Reading a binder interface on NolA: an antibody Fv against a mostly helical surface

The surface in question is a mostly helical face of nodulation protein NolA (Actinomycetes; the sequence may be one domain of it), and the binder is an antibody Fv that lays both its chains across it. The patch is mixed: greasy leucines and valines, a tyrosine, small hydroxyl residues, several arginines and a few acids. Structures and outcomes here are all computed, not measured, so nothing below shows that any of these designs really binds.

Target sequence: MEQPEEPRWSIGELASATGVTVRALHHYDSIGLLHASGRTAAGHRRYTEPDLRRLYSIRTLRSLGVPLAEIAPVLDQAD
Starting design: VH: QVQLQESGPGLVAPSQSLSITCTVSGFSLTSYIVNWVRQPPGKGLEWLGMILLSGTTNYNSALKSRLSISKDNSKSQVFLKMNSLHTDDTARYYCARLLLGNPAYWGQGTTVTVSS VL: DIVLTQSPASLSASVGETVTITCRASGNIDNHLAWYQQKQGKSPQLLVYYASFLADGVPSRFSGSGSGTQYSLKINSLQPDDFGSYYCQHIGSEFTFGGGTKLEIK

Predicted complex (target, then binder):
């Protein structure tokens, strides 16, 4: 089954749309909290709707006062 | 399978305290945040607070002076205590494991009536 | 700190109609808004998150829209299973629910 076409964002587009800084997105990548699901042929990060959903969840947990170290365990739980 | 079940007193007098226990199964309290939500009869949902993995709590600011949430990870139990009850505290009380943007798991809720 | 005001508080509609429910936030919430459905006697279920994304398994006749302080849930071609209560929700420093909209069959 082919994957349906999804909206994709550059790191700058994602930052602009969500209010999360590019620096924060790089930091999340560096600590394994949020990776871009795709790349262009030139190697530039491309974010998908699942990536946006995860970023939304990260931002929401941060606003509730959840420490950064607790966020990945909460989001990565599979039941 | 993931389950949450609330157990509370049913009827409580005004000015007394409410204690409700949420017993969870199918997941560990060291891995998930648990929320408390109530719904007065015929009315909407009101968030009460949550307890983080670490045991740190966050409360509805309008109610925080009367609320205490705690847990016992080894017994798989989360506790809600509310002091100085009013008749307006009559509601169905839920514990819930809410995954942001994903399926939520709610208990069936327990009704607490605050009346003389 | 954010207050969510839903309108209307109740709404009667027939199967096959299209309805729109609104949610106004007391301040800019940057699309951090979800919609829940609660059927009589059941626990709430997530319909929409981040203002416009459908939760898994939600029919495409549901759609969310809005930005800033103004948000809407639209239900096209109402089905019998759609009647119940609808709540908007914001998560900031606290979880906040709107007052609810009861959707009744006409």
């Amino acid at each position: 089954m082919e994957q349906p076409e999804e909206p994709r964002w550059s790191i700058g587009e994602l930052a602009s749309a969500t209010g999360v800084t590019v620096r924060a997105l790089h930091h999340y990548d560096s600590i394994g909290l949020l990776h871009a699901s795709g790349r262009t042929a030139a190697g530039h990060r491309r974010y998908t709707e699942p990536d946006l959903r995860r970023l939304y969840s990260i931002r929401t947990l941060r606003s509730l006062g959840v420490p950064l170290a607790e966020i990945a365990p909460v989001l990565d739980q599979a039941d | 399978q993931v389950q949450l079940q609330e157990s509370g007193p049913g009827l409580v007098a005004p000015s007394q305290s409410l204690s409700i226990t949420c017993t969870v199964s199918g997941f560990s309290l060291t891995s998930y945040i648990v929320n408390w939500v109530r719904q007065p009869p015929g009315k909407g949902l009101e968030w009460l607070g949550m307890i983080l993995l670490s045991g740190t709590t966050n409360y509805n600011s309008a109610l925080k002076s009367r609320l205490s949430i705690s847990k016992d990870n080894s017994k798989s139990q989360v506790f809600l205590k509310m002091n100085s009850l009013h008749t307006d505290d009559t509601a169905r009380y839920y514990c819930a494991r809410l995954l942001l943007g994903n399926p939520a798991y709610w208990g069936q809720g327990t009704t607490v009536t605050v009346s003389s | 700190d954010i207050v969510l005001t839903q309108s209307p508080a109740s709404l009667s509609a027939s199967v096959g109609e299209t309805v729109t429910i609104t949610c106004r936030a007391s301040g800019n919430i940057d699309n951090h808004l979800a919609w829940y459905q609660q059927k009589q006697g059941k626990s709430p279920q997530l319909l929409v998150y981040y203002a416009s994304f459908l939760a898994d398994g939600v029919p495409s006749r549901f759609s969310g829209s809005g930005s800033g302080t103004q948000y809407s849930l639209k239900i096209n071609s109402l089905q019998p299973d759609d009647f119940g209560s609808y709540y908007c929700q914001h998560i900031g420093s606290e979880f906040t629910f709107g007052g609810g909209t009861k959707l009744e069959i006409k």

Numbering simply runs along each chain as shown, so it won't match the usual antibody schemes. In the starting model, the heavy chain covered the target's Leu61, Leu64, Val66, Glu70, Val74, Gln77 and Asp79. Its Ile33, Met50, Leu52, Leu53 and Leu100 supplied greasy contact, Ser54 hydrogen-bonded to Glu70, Asn58 to the backbone of Leu64, and Arg97 formed a salt bridge with Asp79. The light chain sat over Glu49, Arg53, Tyr56, Arg59, Thr60 and Ser63, with Asp30 in a salt bridge to Arg59 and Ile91 and Phe95 against Leu64. This was the first template. Each variant below is compared with the template of the moment, and a variant replaces it only where I say so.

The first variant combined heavy-chain Ser54→Asn, Asn58→Tyr and Gly101→Gln with light-chain Tyr50→His. The modelled interaction got far weaker, and the template stayed. In the template, Ser54 and Asn58 made the hydrogen bonds just described, light-chain Tyr50 lay against the target's Tyr56, and Gly101 had no steady contact. The model never settled on a believable placement for the variant, so there are no new contacts to read, and no single swap can be blamed.

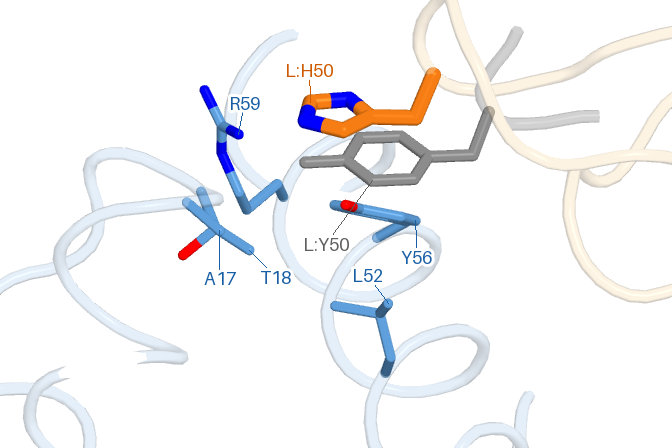
Close-up of light-chain Tyr50→His, with the old side chain in gray, the new one in orange, and the target's Ala17, Thr18, Leu52, Tyr56 and Arg59 in blue. Here and below, any dashes link polar atoms that lie close in one sampled model; only those that persist from model to model count as bonds in the text.

Next came heavy-chain Leu53→Phe and Asn102→Asp, again with light-chain Tyr50→His. By the score it was about level with the template, which was kept. Leu53 had rested on the target's Glu70 and Val74; Phe53 turned to Leu61, Val66 and Val74 as the whole pose shifted. His50 still lay on Tyr56, and position 102 had no steady contact either way. Light-chain Asp56 gained a salt bridge with the target's Arg53, while heavy-chain Tyr32 lost its contacts with Gln77 and Asp79. My inference is that these gains and losses roughly cancelled. It also shows that His50 does not by itself rule out a settled pose.

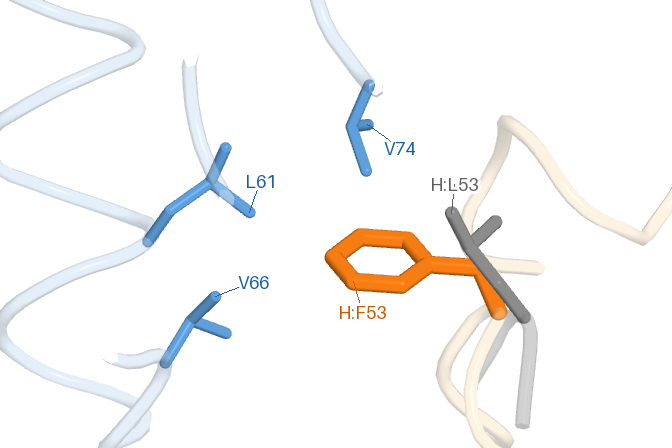
Close-up of heavy-chain Leu53→Phe, with the old binder laid onto the new pose and the target's Leu61, Val66 and Val74 shown.

The third variant carried heavy-chain Tyr32→Asn and Ser54→Leu plus light-chain His32→Tyr and Gly92→Ser. It was superior by the score and became the new template. On the heavy chain the swaps looked like losses: Asn32 only grazed Gln77 where Tyr32 had packed there and bonded to Asp79, and Leu54 gave up the Ser54 hydrogen bond to Glu70. On the light chain, Tyr32 kept the contact His32 had with Tyr56 and Arg59 and added a hydrogen bond to the backbone of Thr18. Ser92 kept the bond that the binder's own backbone makes to Ser63. Elsewhere, heavy-chain Asn102 now bonded to Tyr56 and the backbone of Leu53 to Glu70. Perhaps the new polar contacts outweighed the lost ones, but the four swaps can't be separated.

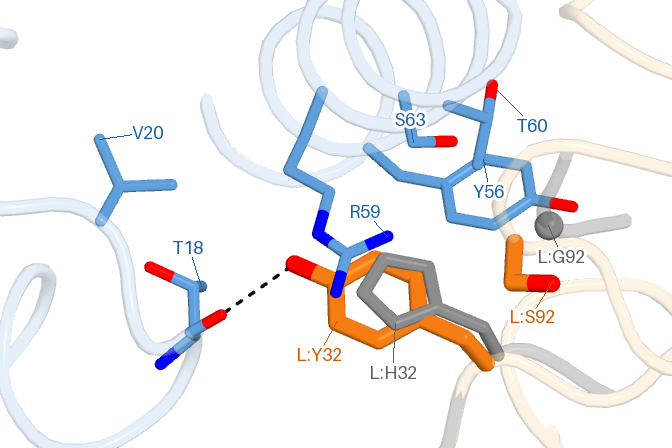
Close-up of light-chain His32→Tyr and Gly92→Ser, with the target's Thr18, Val20, Tyr56, Arg59, Thr60 and Ser63 shown.

Then heavy-chain Leu53→Gln was tried with light-chain Leu54→Phe, Ser93→Ala and Phe95→Gln. The modelled interaction got weaker, and the template stayed. Leu53 had touched Glu70, Pro73 and Val74 and bonded to Glu70 through its backbone; Gln53 kept only Val74 and picked up Val66. Light-chain Phe95 had lain against Leu64, and Gln95 had no steady contact. Phe54 lost a faint touch on Arg53, and Ala93 still grazed Leu64. The pose shifted as well, costing heavy-chain Ile33 its valine contacts. A likely factor is polarity, since a Gln is a poor match for the greasy side chain of Leu64.

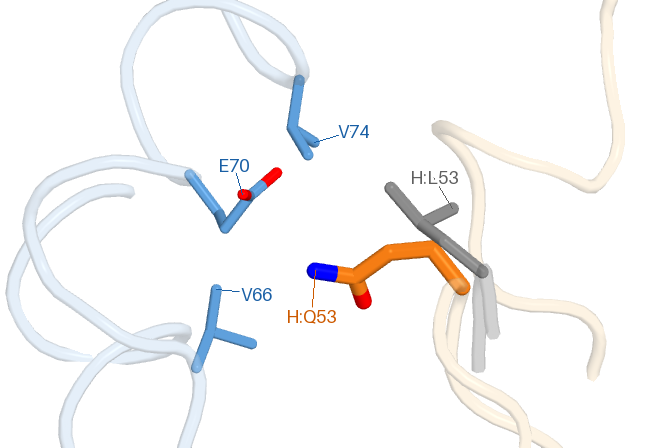
Close-up of heavy-chain Leu53→Gln, with the old binder laid onto the new pose and the target's Val66, Glu70 and Val74 shown.

Another set put heavy-chain Leu54→Phe, Leu99→Val and Gly101→Pro alongside light-chain Leu54→Tyr. It was inferior by the score and was dropped. Phe54 did press more firmly on Glu70 than Leu54 had. But Val99 lost a light touch on Gln77, Pro101 kept only a faint brush with Ser57, and light-chain Tyr54 had nothing steady. The hydrogen bonds from heavy-chain Asn102 to Tyr56 and from light-chain Tyr49 to Arg53 also went. Those lost bonds may account for the drop, though nothing says which swap cost them.

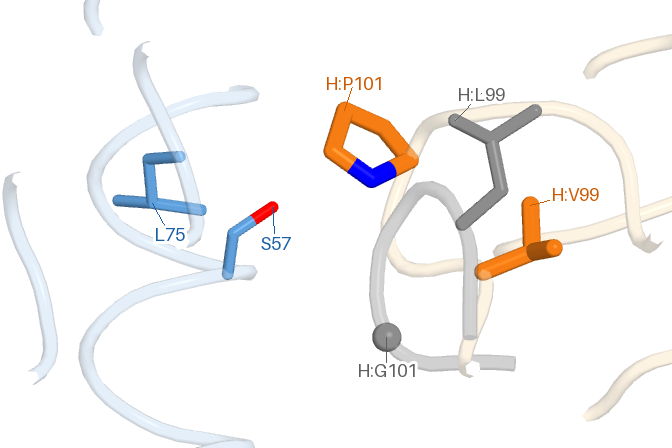
Close-up of heavy-chain Gly101→Pro and Leu99→Val, with the old binder laid onto the new pose and the target's Ser57 and Leu75 shown.

Heavy-chain Leu100→His and Gly101→Phe were then paired with light-chain Tyr49→Asp and Phe53→Arg. The score barely moved, so the template was retained. Phe101 packed on Ser57, Thr60 and Leu61, where Gly101 had only brushed the same area. His100 traded faint contacts for other faint ones. On the light chain, Asp49 lost the bond to Arg53 and the contact with Tyr56, and Arg53 of the binder sat close to Arg53 of the target. Two like charges side by side should be unfavorable, which may have offset the gain at position 101.

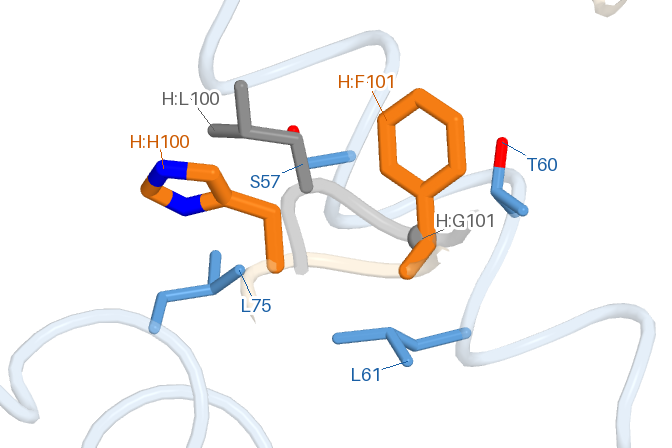
Close-up of heavy-chain Gly101→Phe and Leu100→His, with the target's Ser57, Thr60, Leu61 and Leu75 shown.

The next variant was all heavy chain: Gly26→Arg, Ile33→Ala, Leu54→Tyr and Leu99→Tyr. It came out far inferior by the score, and the template held. Ile33 had been wedged against Val66 and Val74; Ala33 reached neither. Tyr54 leaned on Glu70, but Leu53 lost both its packing there and its backbone bond. Arg26 and Tyr99 found no steady contact. The simplest inference is size: Ala is too small to fill the space Ile left by the valines. That probably isn't the whole story with four swaps at once.

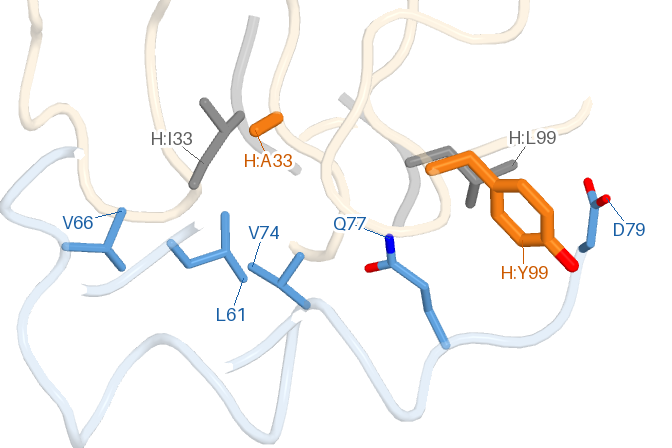
Close-up of heavy-chain Ile33→Ala and Leu99→Tyr, with the target's Leu61, Val66, Val74, Gln77 and Asp79 shown.

Heavy-chain Leu53→Gly came with light-chain Tyr32→Asp, Ile91→Pro and Glu94→Leu. The predicted binding weakened, and the template stayed. Gly53 had no steady contact, so everything Leu53 did at Glu70, Pro73 and Val74 was gone. Asp32 swapped the contacts with Thr18, Tyr56 and Arg59 for a hydrogen bond to Thr60. Pro91 kept Thr60 but lost Leu64, and Leu94 lost a faint touch there. With no side chain at 53, less greasy contact is the likeliest contributor.

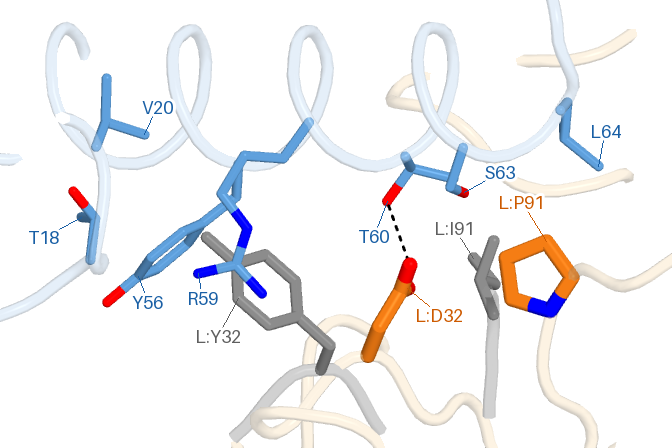
Close-up of light-chain Tyr32→Asp and Ile91→Pro, with the target's Thr18, Val20, Tyr56, Arg59, Thr60, Ser63 and Leu64 shown.

Heavy-chain Ser31→Asn and Gly101→Ala were tested with light-chain Ser92→Tyr. The outcome was essentially a tie, so the template did not change. Asn31 settled on Gln77, and Ala101 packed on Ser57, Thr60 and Leu61, both firmer than before. Against that, Tyr92 lost the backbone bond to Ser63 that Ser92 had made. The bulk of Tyr may have pushed the loop away, cancelling the heavy-chain gains.

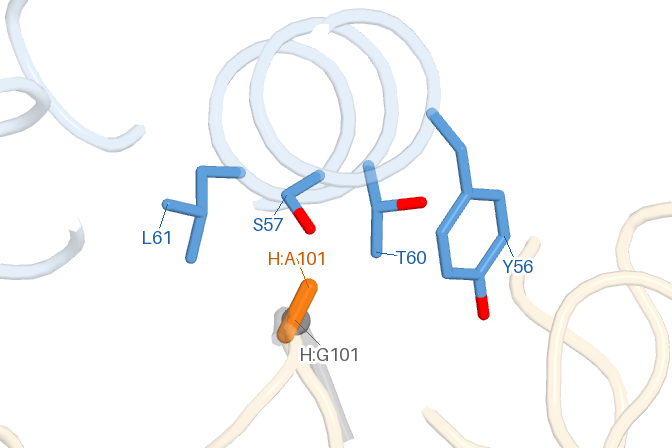
Close-up of heavy-chain Gly101→Ala, with the target's Tyr56, Ser57, Thr60 and Leu61 shown.

A further set joined heavy-chain Asn32→Tyr, Leu53→Ser and Leu100→Gly to light-chain Ile91→Gln. This too was a near tie, and the template carried on. Tyr32 packed on Gln77 and bonded to its backbone. Ser53 lost the greasy contacts but hydrogen-bonded to Glu70, Gly100 made only glancing contact, as Leu100 had, and Gln91 still lay on Thr60 and Leu64. New polar contacts seem to have made up for the lost greasy ones.

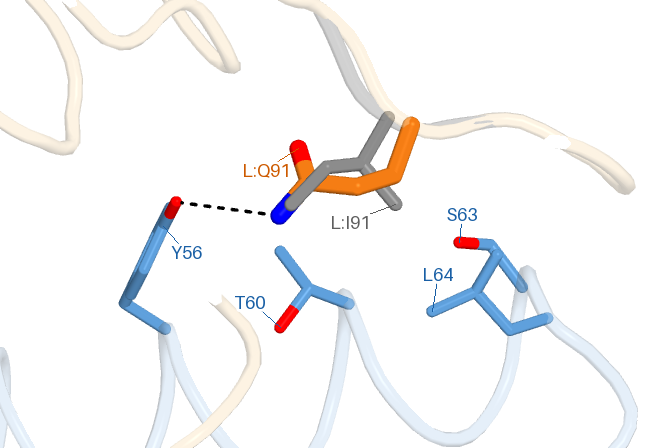
Close-up of light-chain Ile91→Gln, with the target's Tyr56, Thr60, Ser63 and Leu64 shown.

Heavy-chain Ser31→Asn and Gly101→Ala then returned, this time with heavy-chain Thr56→Ser and light-chain Ser92 left alone. The modelled interaction got stronger, and this became the new template. Asn31 again packed on Gln77 and Ala101 on Ser57, Thr60 and Leu61, while position 56 touched nothing steadily before or after. Ala's small methyl group plausibly adds contact without crowding. Compared with the earlier tie, the difference lies in keeping Ser92, in Thr56→Ser, or in both.

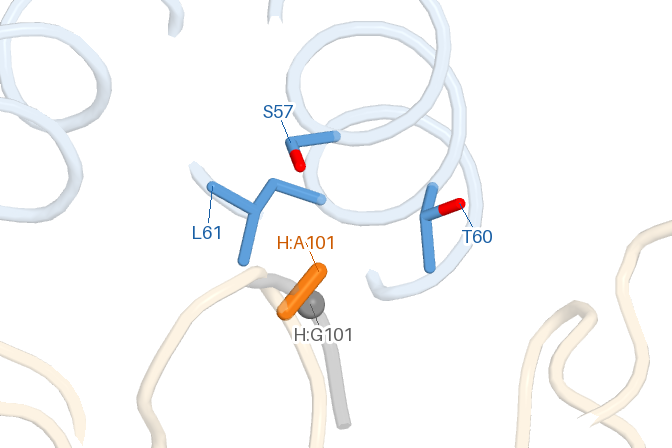
Close-up of heavy-chain Gly101→Ala, with the target's Ser57, Thr60 and Leu61 shown.

On that template, heavy-chain Asn31→Leu, Arg97→Lys and Leu98→Lys were combined with light-chain Asp30→Asn. The result was far inferior by the score, and the template stayed. Before the swaps, Asn31 packed on Gln77, Arg97 held its salt bridge with Asp79, and Leu98 and Asp30 made only slight contact with Leu61 and Tyr56. The model again gave no trustworthy placement, so the contacts can't explain the drop. Lys keeps the positive charge of Arg, so charge loss at 97 isn't the answer.

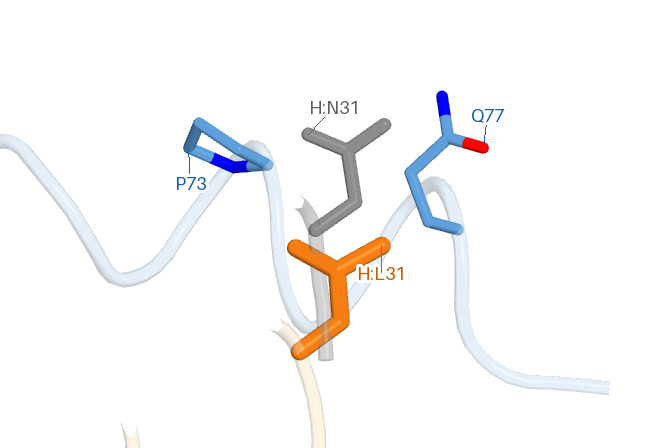
Close-up of heavy-chain Asn31→Leu, with the target's Pro73 and Gln77 shown.

Heavy-chain Leu100→Met was next, with light-chain Asp30→Glu, Tyr32→Gln and Ser93→Arg. It was superior by the score and took over as template. Met100 packed on Arg53 and its backbone bonded to Ser57, where Leu100 had merely grazed Ser57. Glu30 gained a backbone bond to Arg59. Gln32 gave up Tyr56 and Arg59 but packed on Thr60 and hydrogen-bonded to it, and light-chain Tyr50 also bonded to Thr60. Arg93 touched Ser63 and Leu64 as faintly as Ser93 had. The added hydrogen bonds probably helped, but credit has to be shared.

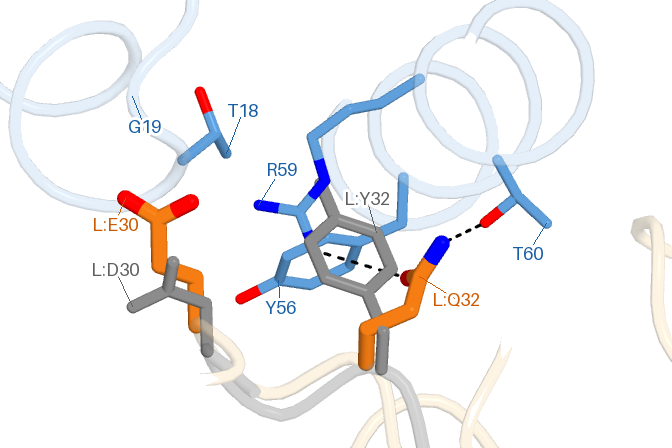
Close-up of light-chain Tyr32→Gln and Asp30→Glu, with the target's Thr18, Gly19, Tyr56, Arg59 and Thr60 shown.

Heavy-chain Leu53→Ser and Leu99→Ser were then joined by light-chain Gln32→Tyr. The predicted interaction weakened, and the template was kept. Both serines found hydrogen bonds, Ser53 to Glu70 and Ser99 to Asp79, and Tyr32 went back to Tyr56 and Arg59. But Ser53 lost the packing on Val74, Met100 lost both its contacts, and Glu30 lost its backbone bond. The new polar contacts apparently didn't repay those losses.

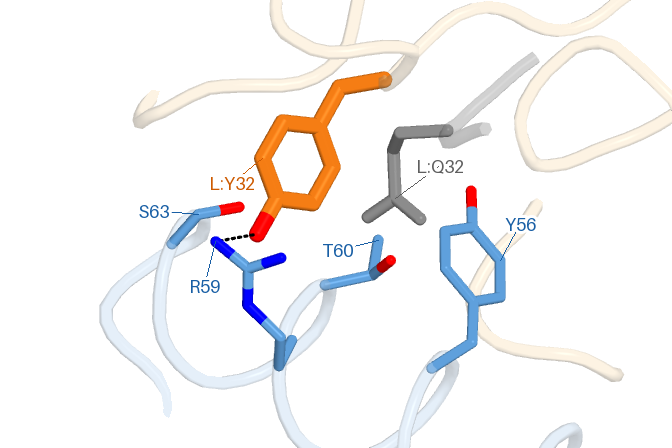
Close-up of light-chain Gln32→Tyr, with the target's Tyr56, Arg59, Thr60 and Ser63 shown.

The last variant brought heavy-chain Ile33→Tyr together with light-chain Tyr50→Phe, Ser92→His and Phe95→Leu. It was inferior by the score, so the template stood. Tyr33 actually gained contacts, with Leu61, Val66, Val74 and a hydrogen bond to Glu70. Phe50 still packed on Tyr56 and Ser57, but without a hydroxyl it could not keep the hydrogen bonds to Ser57 and Thr60. His92 lost the backbone bond to Ser63, and Leu95 touched Leu64 only faintly. The missing hydroxyl is the clearest loss, though not an isolated one.

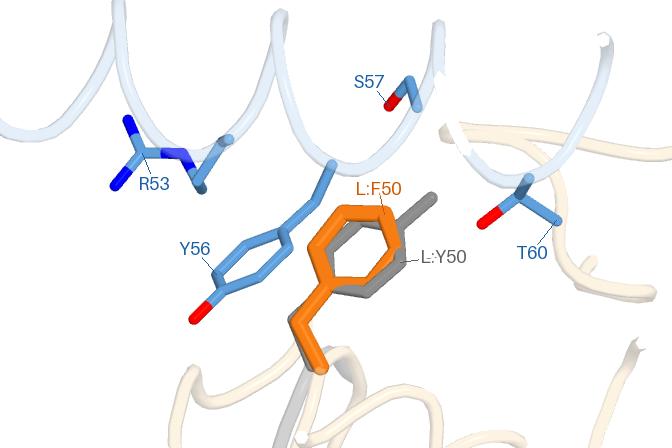
Close-up of light-chain Tyr50→Phe, with the target's Arg53, Tyr56, Ser57 and Thr60 shown.

So the overall best was the variant that brought in heavy-chain Met100 with light-chain Glu30, Gln32 and Arg93, on top of the swaps carried forward earlier. It is predicted to bind far more strongly than the starting design, with a confidently modelled interface.

Best design: VH: QVQLQESGPGLVAPSQSLSITCTVSGFSLTNNIVNWVRQPPGKGLEWLGMILLLGSTNYNSALKSRLSISKDNSKSQVFLKMNSLHTDDTARYYCARLLMANPAYWGQGTTVTVSS VL: DIVLTQSPASLSASVGETVTITCRASGNIENQLAWYQQKQGKSPQLLVYYASFLADGVPSRFSGSGSGTQYSLKINSLQPDDFGSYYCQHISREFTFGGGTKLEIK

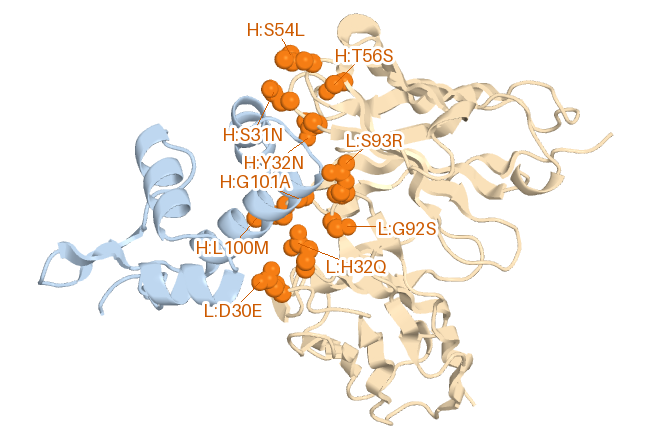
The whole final complex, with the target in pale blue, the binder in pale orange, and the side chains that differ from the start as orange spheres.

What does this target want from a binder? On the heavy chain, the predictions favor greasy side chains facing Val66, Glu70 and Val74. Leu53 was never bettered: Phe and Ser each managed a tie, while Gln, Gly and a second try of Ser sat in weaker variants. Ile33 also held its place against Ala and Tyr. Position 101 favors something small, with Ala in a winning set, Phe only level, and Pro and Gln in losing ones. Asn31 suits Gln77, and Met100 arrived with a gain. Arg97 and Asn58 are best left alone, since their only swaps came in variants with no reliable pose.

On the light chain, Tyr50 is worth keeping for both its ring and its hydroxyl, next to Tyr56, Ser57 and Thr60. Position 32 favors a side chain that can hydrogen-bond near Thr60, with Gln in the best design, though Asp made that bond in a weaker variant. Position 92 should stay small, as Tyr and His both lost the backbone bond to Ser63. Phe95 belongs against Leu64, where Gln and Leu made poorer contact. Avoid adding positive charge beside the target's Arg53, and avoid trading greasy contact for polar groups unless new hydrogen bonds pay for it. Most of these swaps were tested in groups, so treat them as leanings of the model, to be checked one at a time.